Recognition of the sulfur carrier protein ThiS by a nanobody

The starting design was a 126-residue nanobody that engaged the bacterial sulfur carrier protein ThiS with all three of its binding loops. All structures and effects described here came from a computational model and remain unverified by experiment. Residues are numbered sequentially along each chain, not by an antibody convention.

Target sequence: MIELTVNGTPKPLPAPCVLRKALDELGFQGRHFAVAINGRFVPRHQYEAFHIEGGEALEVLSPMQGG

Starting nanobody sequence: QVQLQESGGGLVAAGGSLRLSCAASGNISSIIAMGWYRQAPGKERELVASIVSPRYIKYADSVKGRFTISRDNAKNTVYLAMASLKPEDTAVYYCAAAKLTDDFTDDTSVGAMDYWGQGTQVTVSS

Modelled complex:
Amino acid sequence: MIELTVNGTPKPLPAPCVLRKALDELGFQGRHFAVAINGRFVPRHQYEAFHIEGGEALEVLSPMQGG
Amino acid sequence: QVQLQESGGGLVAAGGSLRLSCAASGNISSIIAMGWYRQAPGKERELVASIVSPRYIKYADSVKGRFTISRDNAKNTVYLAMASLKPEDTAVYYCAAAKLTDDFTDDTSVGAMDYWGQGTQVTVSS
Repeated sequence: MIELTVNGTPKPLPAPCVLRKALDELGFQGRHFAVAINGRFVPRHQYEAFHIEGGEALEVLSPMQGG
Repeated sequence: QVQLQESGGGLVAAGGSLRLSCAASGNISSIIAMGWYRQAPGKERELVASIVSPRYIKYADSVKGRFTISRDNAKNTVYLAMASLKPEDTAVYYCAAAKLTDDFTDDTSVGAMDYWGQGTQVTVSS
């Protein structure tokens, strides 16, 4: 078990994994968000290569909504 | 098509305050970041402030502590609260927005912005 912060809230993961897998475990699927890790945005093409080790601050940010 | 409409510019005495607004309309569901840029006569357009979220805000060094950017998601509107205005702040202020793309980062260069408003003049008198 590892832990990271997601939008300010502590969340567990079973083990260290790449960011794409961590997002899937956390329920963030699809393409309708941007991700910052420890204050730096990670481009989507790096999600399969960026490793989550535990202790990161993950921010998942959504676009504007109409109306 | 995304349309950005600035308002709130005008003439103000040095030391005064103004609040700029920028309303976004059209196909805005892809917009992830918005910001304010300014251009004084004879100078290049420069970043003033940008916002992706309340936790991811950038300011130009020349405005830190005096200007505050904020966003009202319900109104699709971004604001620039300007305080302690100086004659050097005189410029046309432009609202800008960036689309969410696979390559998105918080790049705030002029070339990274996808949409621009028409601009609103801010004049700060001595």

CDR1 lay along the target's C-terminal stretch, Leu61 to Gly66, where the binder's Ile31 formed a backbone hydrogen bond with Met64. CDR2 rested on the strand residues Ala36, Glu59 and Leu61 and the nearby Phe41 of ThiS. CDR3 covered the target's His32 to Ala34 and Phe41 to His45, with its Asp102 paired to Arg31 and Arg44. Each step was compared with the reference, the best design up to that point.

The first step, Tyr56Leu in CDR2, left predicted binding about the same. The tyrosine had spread across the target's Ala36, Gly39, Phe41, Glu59 and Leu61, whereas leucine reached only Phe41 and Glu59. The ring's broad coverage was apparently dispensable, but the change was not kept.

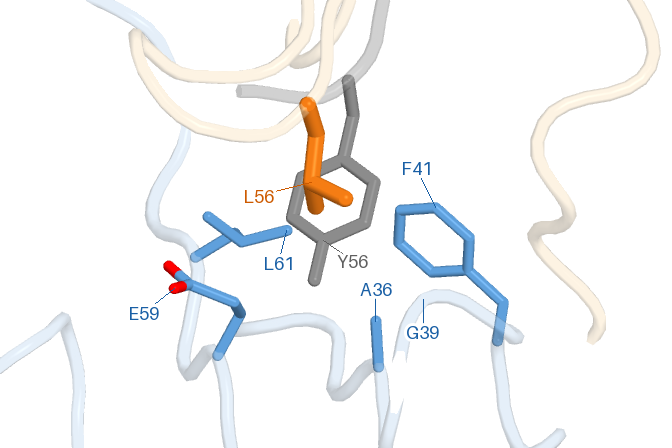
Tyr56Leu beside the target's Ala36, Gly39, Phe41, Glu59 and Leu61, with the old side chain gray, the new one orange and target residues blue. Throughout, dashed lines are the polar contacts of just the one model drawn; the text counts only contacts that most of the models share.

Tyr56Met was predicted to bind better. Methionine retained contact with the target's Ala36, Phe41 and Glu59, and the binder's Ile28 gained contact with Met64. A flexible, unbranched chain may have fitted this largely nonpolar surface better than either a rigid ring or a branched leucine. This design became the reference.

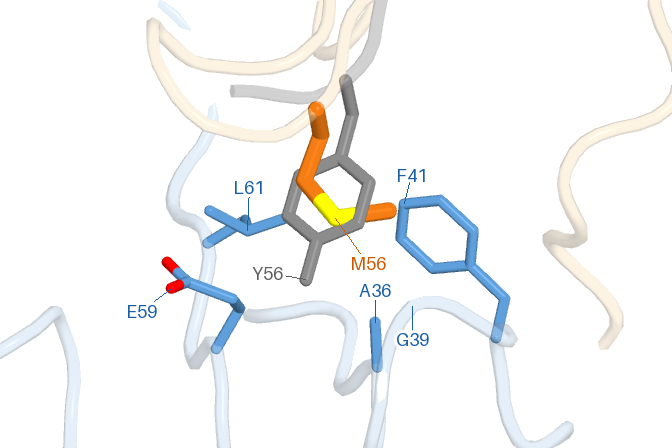
Tyr56Met with the target's Ala36, Gly39, Phe41, Glu59 and Leu61.

With Arg55His, next door in CDR2, computed binding went down. Arginine had lain against the target's Asn7 and formed a salt bridge with Glu59. Histidine, shorter and mostly uncharged, only grazed Glu59, and the binder's Met56 lost that contact too. Reach and positive charge both seemed useful, and arginine stayed.

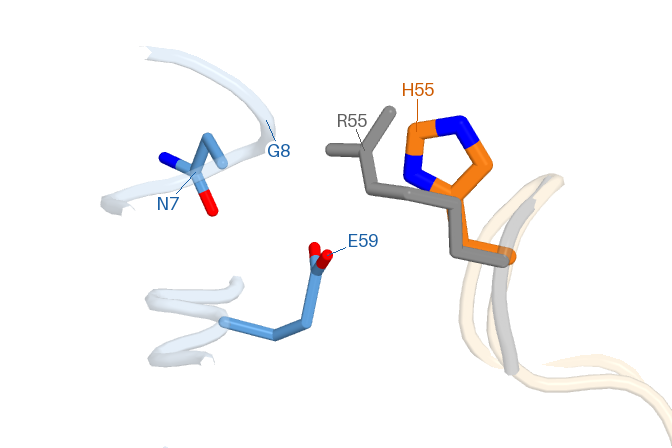
Arg55His near the target's Asn7, Gly8 and Glu59.

Leu100Ala in CDR3 was expected to reduce affinity sharply. Leucine had nestled among His32, Phe33, Ala34 and Pro63 of ThiS, a space that a methyl group could hardly fill. The model could not place the variant reliably, so its contacts were unknown, but the result suggested that Leu100 was a hydrophobic anchor.

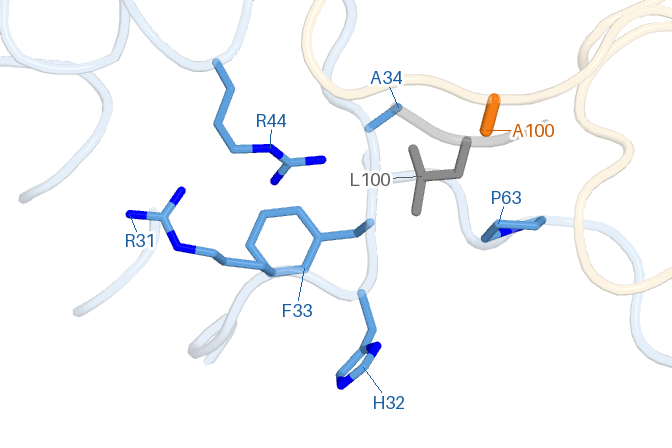
Leu100Ala with the target's Arg31 to Ala34, Arg44 and Pro63.

Ile32Tyr in CDR1 also ranked far lower. Isoleucine had fitted against the target's Ala34, Leu61 and Ser62, and with tyrosine no dependable binding arrangement emerged. The ring and its hydroxyl were probably too much for this space.

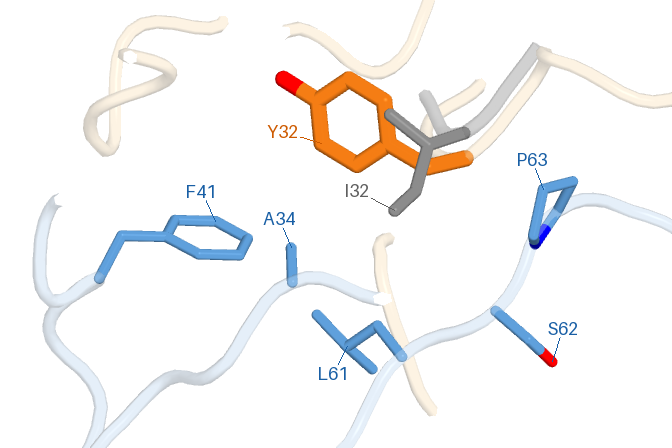
Ile32Tyr amid the target's Ala34, Phe41, Leu61, Ser62 and Pro63.

The Ile32Leu variant was expected to be a stronger binder. Leucine held on to the target's Leu61 and Ser62 but gave up Ala34, which the binder's Phe104 now touched, while framework residue Ala24 met the target's Met64. Moving the branch point at constant size may have let the neighbors settle more comfortably. Leu32 joined Met56 in the reference.

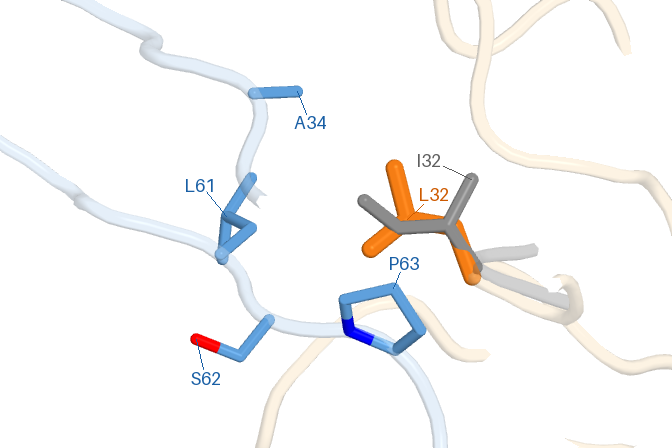
Ile32Leu with the target's Ala34, Leu61, Ser62 and Pro63.

Phe104Met + Asp106Asn, both in CDR3, was predicted to bind far better. Phenylalanine had touched the target's Ala34 and Phe41, and methionine kept only Phe41. Where aspartate had merely rested on Phe41, asparagine hydrogen-bonded to the backbone of Gly39 and Phe41, plausibly because its amide can donate hydrogen bonds as a carboxylate cannot. The binder's Leu32 and Val52 also closed in on Phe41. This step alone could not divide the credit, and both changes entered the reference.

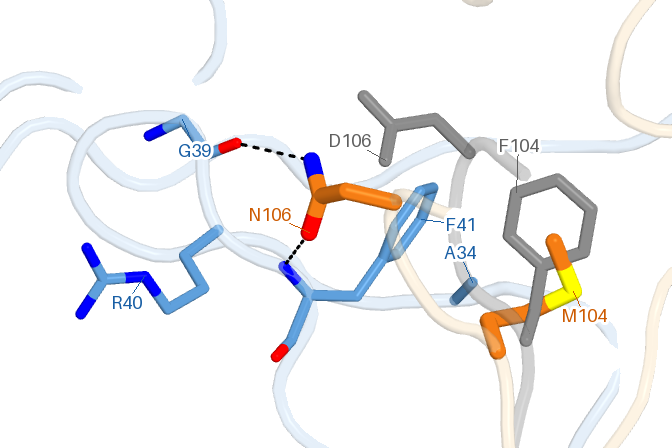
Phe104Met + Asp106Asn beside the target's Ala34, Gly39, Arg40 and Phe41.

Computed binding fell steeply with Asn106Tyr. Tyrosine exchanged the hydrogen bonds to the target's Gly39 and Phe41 for packing against Ala34 and Phe41. CDR3 shifted as well: Leu100 left the target's Phe33, and the backbone bond to Arg44 passed from Asp102 to Asp103. The new packing appeared to be a poor substitute for a small, well-placed amide.

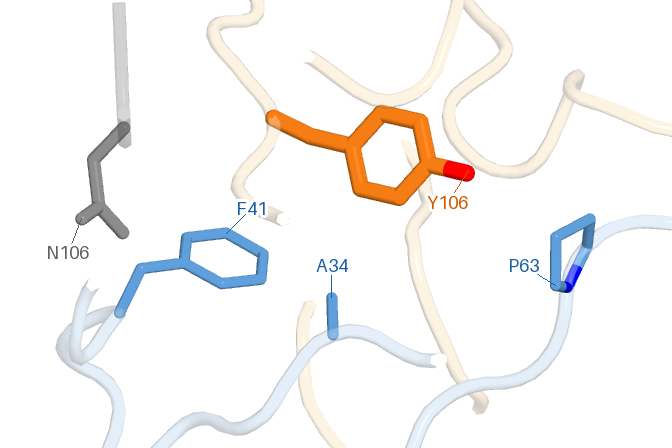
Asn106Tyr with the target's Ala34, Phe41 and Pro63, the old binder laid onto the new pose.

Met104Phe, which restored the original ring while leaving Asn106 in place, ranked much lower. The ring regained the target's Ala34, but the binder's Leu32 and Val52 lost Phe41, and Asn106 lost its bond to Gly39. Methionine therefore mattered in its own right in this setting, perhaps by leaving its neighbors room around Phe41.

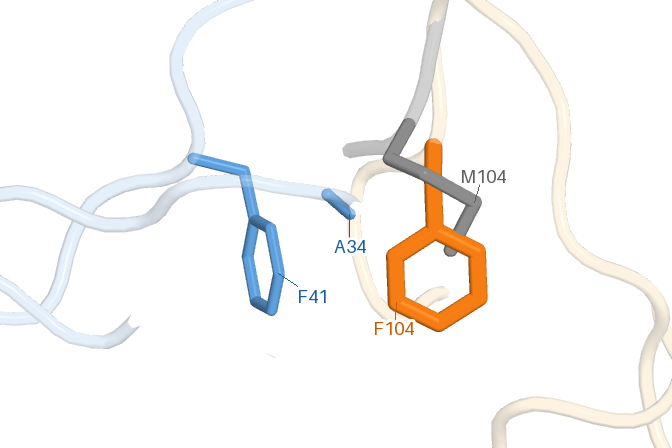
Met104Phe next to the target's Ala34 and Phe41.

Ser29His in CDR1 made no real difference to predicted affinity. Serine had only brushed Pro63 and Met64 of ThiS, and histidine did likewise while also grazing His32. The position seemed peripheral, and serine was retained.

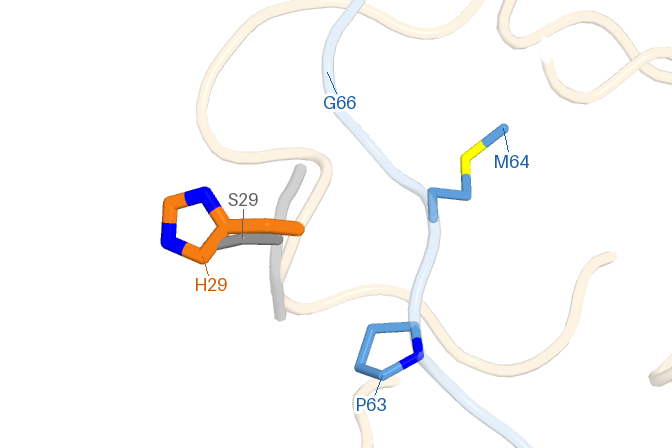
Ser29His near the target's Pro63, Met64 and Gly66.

Ser53Arg in CDR2 was expected to give a much weaker binder. Serine had made slight contact with the target's Glu59 and Leu61. Arginine lay on Leu61 and hydrogen-bonded to the backbone of Ser62, but formed no salt bridge with Glu59, and the binder's Val52 came away from Phe41. The contacts did not readily explain so large a fall, though crowding a charged group onto a hydrophobic surface may have contributed.

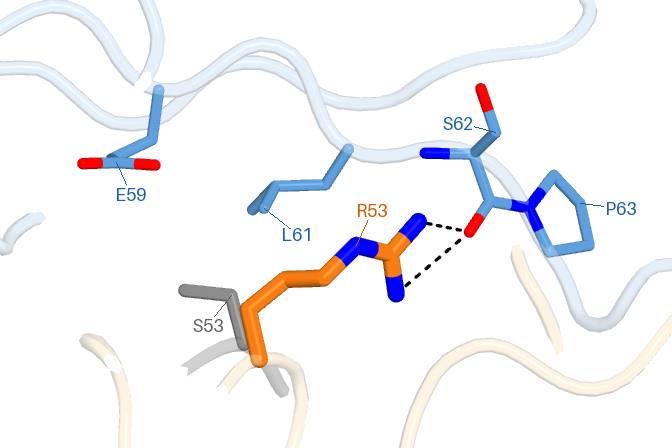
Ser53Arg with the target's Glu59, Leu61, Ser62 and Pro63.

Arg55His + Met104Phe was predicted to bind far worse. Histidine hydrogen-bonded to the target's Glu59, but the salt bridge and the Asn7 contact were gone. With phenylalanine back on Ala34 and Phe41, the binder's Leu32 again lost Phe41 and Asn106 its bond to Gly39. Each change had ranked lower alone, and the new hydrogen bond did not rescue the pair.

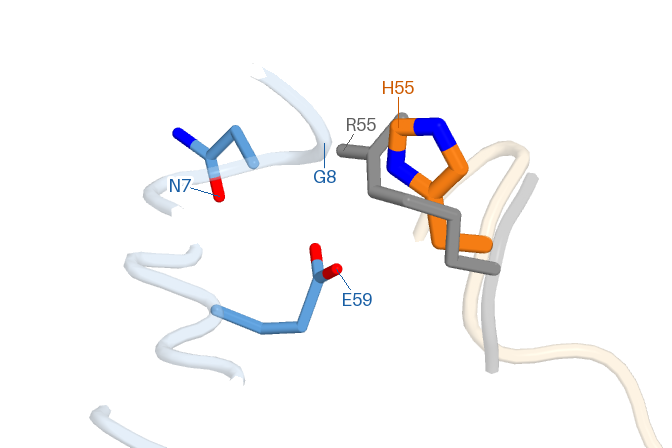
Arg55His beside the target's Asn7, Gly8 and Glu59.

For Thr105Glu + Asn106Phe in CDR3, computed binding dropped heavily. Glutamate, like threonine, scarcely met the target's Phe41. Phenylalanine leaned on that residue but could not make asparagine's backbone hydrogen bonds. The result resembled that of Asn106Tyr, although the two changes were not separated here.

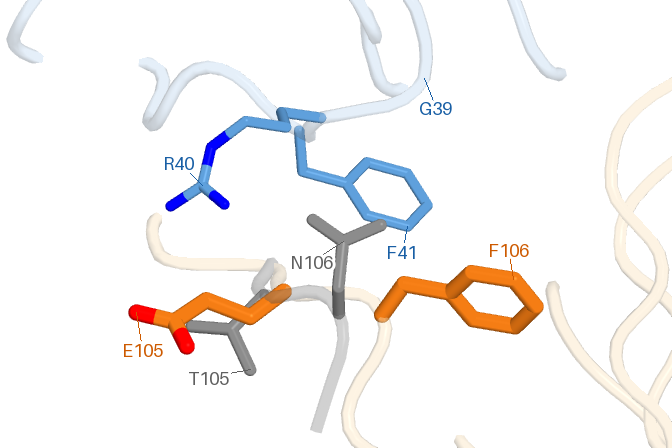
Thr105Glu + Asn106Phe with the target's Gly39, Arg40 and Phe41.

Ile28Leu + Leu100Asp was expected to reduce affinity greatly. Isoleucine in CDR1 had run along the target's Met64, Gln65 and Gly66, whereas leucine only skimmed Pro63. Aspartate formed a salt bridge with Arg44 and kept Pro63, but abandoned His32, Phe33 and Ala34. The binder's Asn106 also lost its bond to Gly39. Either change could have been responsible, but the ion pair did not offset what was lost.

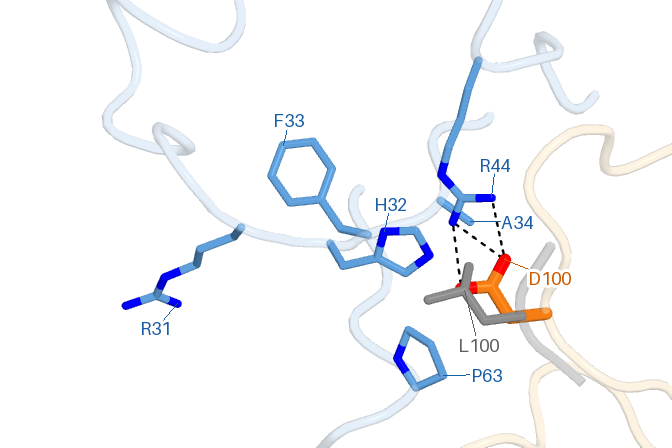
Leu100Asp among the target's Arg31 to Ala34, Arg44 and Pro63.

On its own, Thr105Glu was predicted to bind worse. Neither side chain did more than graze the target's Phe41, so the effect was probably indirect. The binder's Asn106 lost its bond to Gly39 and lay against Arg40 and Phe41, while Ile28 lost Met64. Threonine may have helped hold CDR3 in shape, and it was kept.

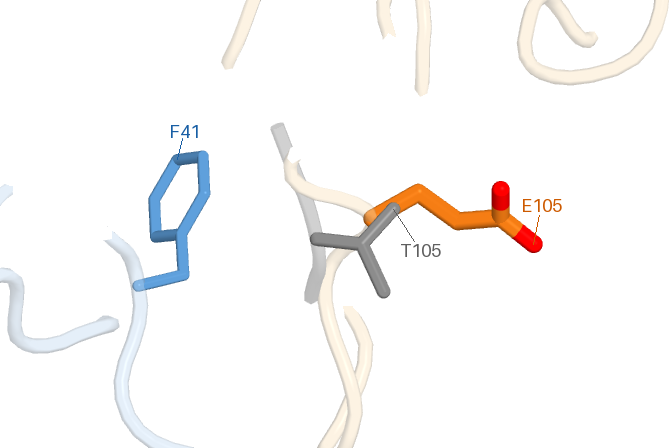
Thr105Glu near the target's Phe41.

With Val52Gly in CDR2, computed binding held steady. Valine had touched the target's Phe41 and Leu61, and glycine kept only a trace of contact with Leu61. Neighbors appeared to compensate, as the binder's Leu32 gained Ala34 and Pro63 and its Ser53 settled on Glu59. The reference stayed as it was.

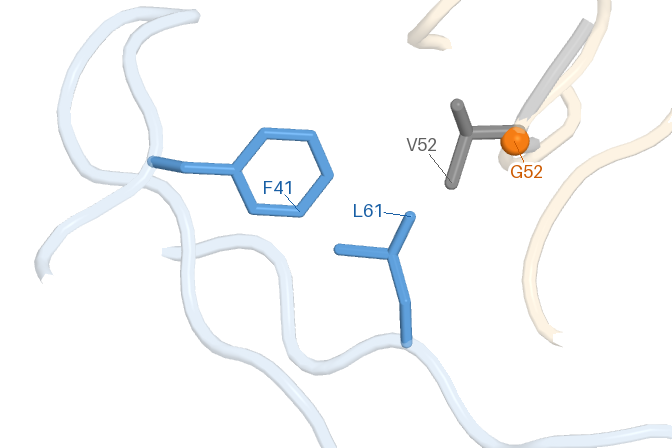
Val52Gly with the target's Phe41 and Leu61.

Ser29His + Val52Gly ranked about level with the reference. Histidine now hydrogen-bonded to the backbone of the target's Met64 and lay against Gln65, while glycine brought the same losses and compensations as before. An extra bond to the target's probably flexible tail offered no clear advantage, and neither change was adopted.

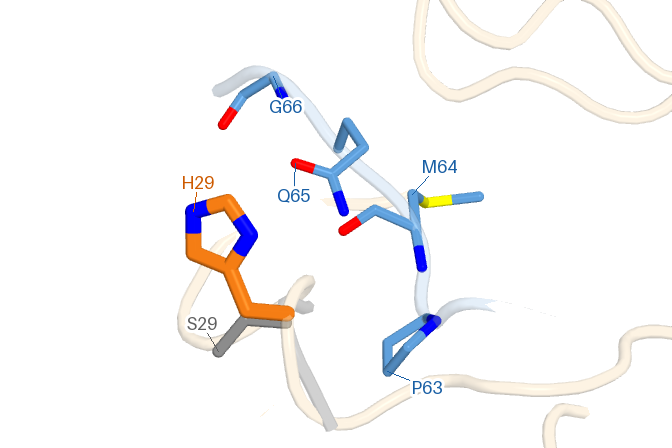
Ser29His alongside the target's Pro63 to Gly66.

Met104Phe + Thr105Glu was expected to be a weaker binder. The ring again touched the target's Ala34 and Phe41, and glutamate stayed at the margin. The binder's Leu32 and Val52 lost Phe41, and Asn106 its bond to Gly39. The decline was milder than with Met104Phe alone, a difference the contacts did not explain.

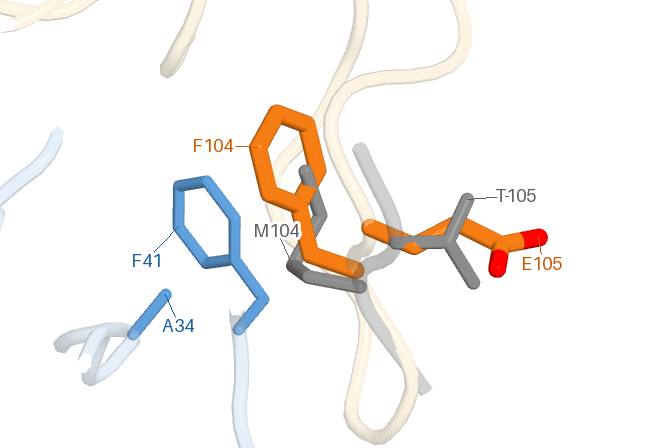
Met104Phe + Thr105Glu with the target's Ala34 and Phe41.

Ala33Ile in CDR1 left expected affinity essentially unchanged. Alanine had made no consistent contact with ThiS. Isoleucine reached the target's Phe41, but the binder's Leu32 lost Ser62, and the gain and loss may have cancelled. The change was not carried forward.

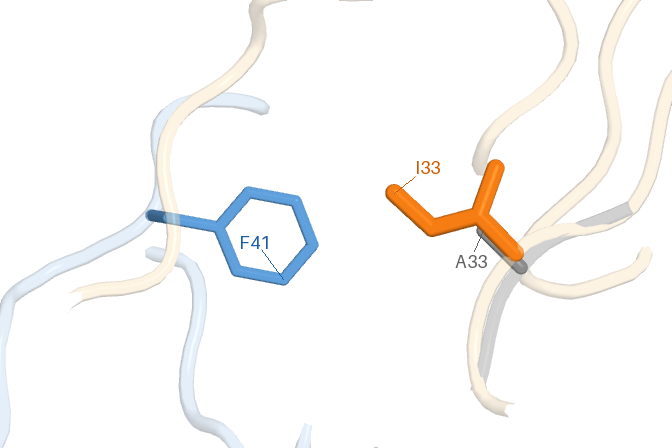
Ala33Ile next to the target's Phe41.

The best design overall thus carried Ile32Leu + Tyr56Met + Phe104Met + Asp106Asn. It was predicted to bind far better than the starting nanobody, with moderate confidence in the modelled interface.

Final nanobody sequence: QVQLQESGGGLVAAGGSLRLSCAASGNISSILAMGWYRQAPGKERELVASIVSPRMIKYADSVKGRFTISRDNAKNTVYLAMASLKPEDTAVYYCAAAKLTDDMTNDTSVGAMDYWGQGTQVTVSS

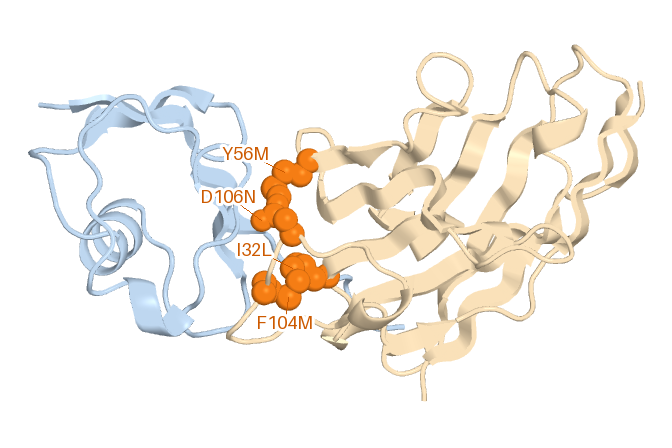
The whole final complex, with ThiS pale blue, the nanobody pale orange and the side chains that differ from the start as orange spheres.

The predictions favored a binder that surrounded the target's Phe41 and Leu61 with medium-sized, nonaromatic, hydrophobic side chains: leucine at binder position 32 and methionine at 56 and 104. They also favored Leu100 against the target's His32 to Ala34 and Pro63. The preferred polar partners were Asn106 for the backbone of Gly39 and Phe41, and a long, positive Arg55 for Glu59. The binder's Asp102 held the target's Arg44, and its Ala24, Ile28, Ile31, Met34 and Asn76 gathered around Met64, though none of these was varied alone.

The predictions argued against aromatic rings at binder positions 32, 104 and 106, a shortened side chain at 100, arginine at 53, histidine at 55 and glutamate at 105. Positions 29, 33 and 52 tolerated the changes tried, without benefit. Added contacts were by themselves a poor guide, and once Asn106 was in place, every variant that lost its hydrogen bond to the target's Gly39 ranked lower.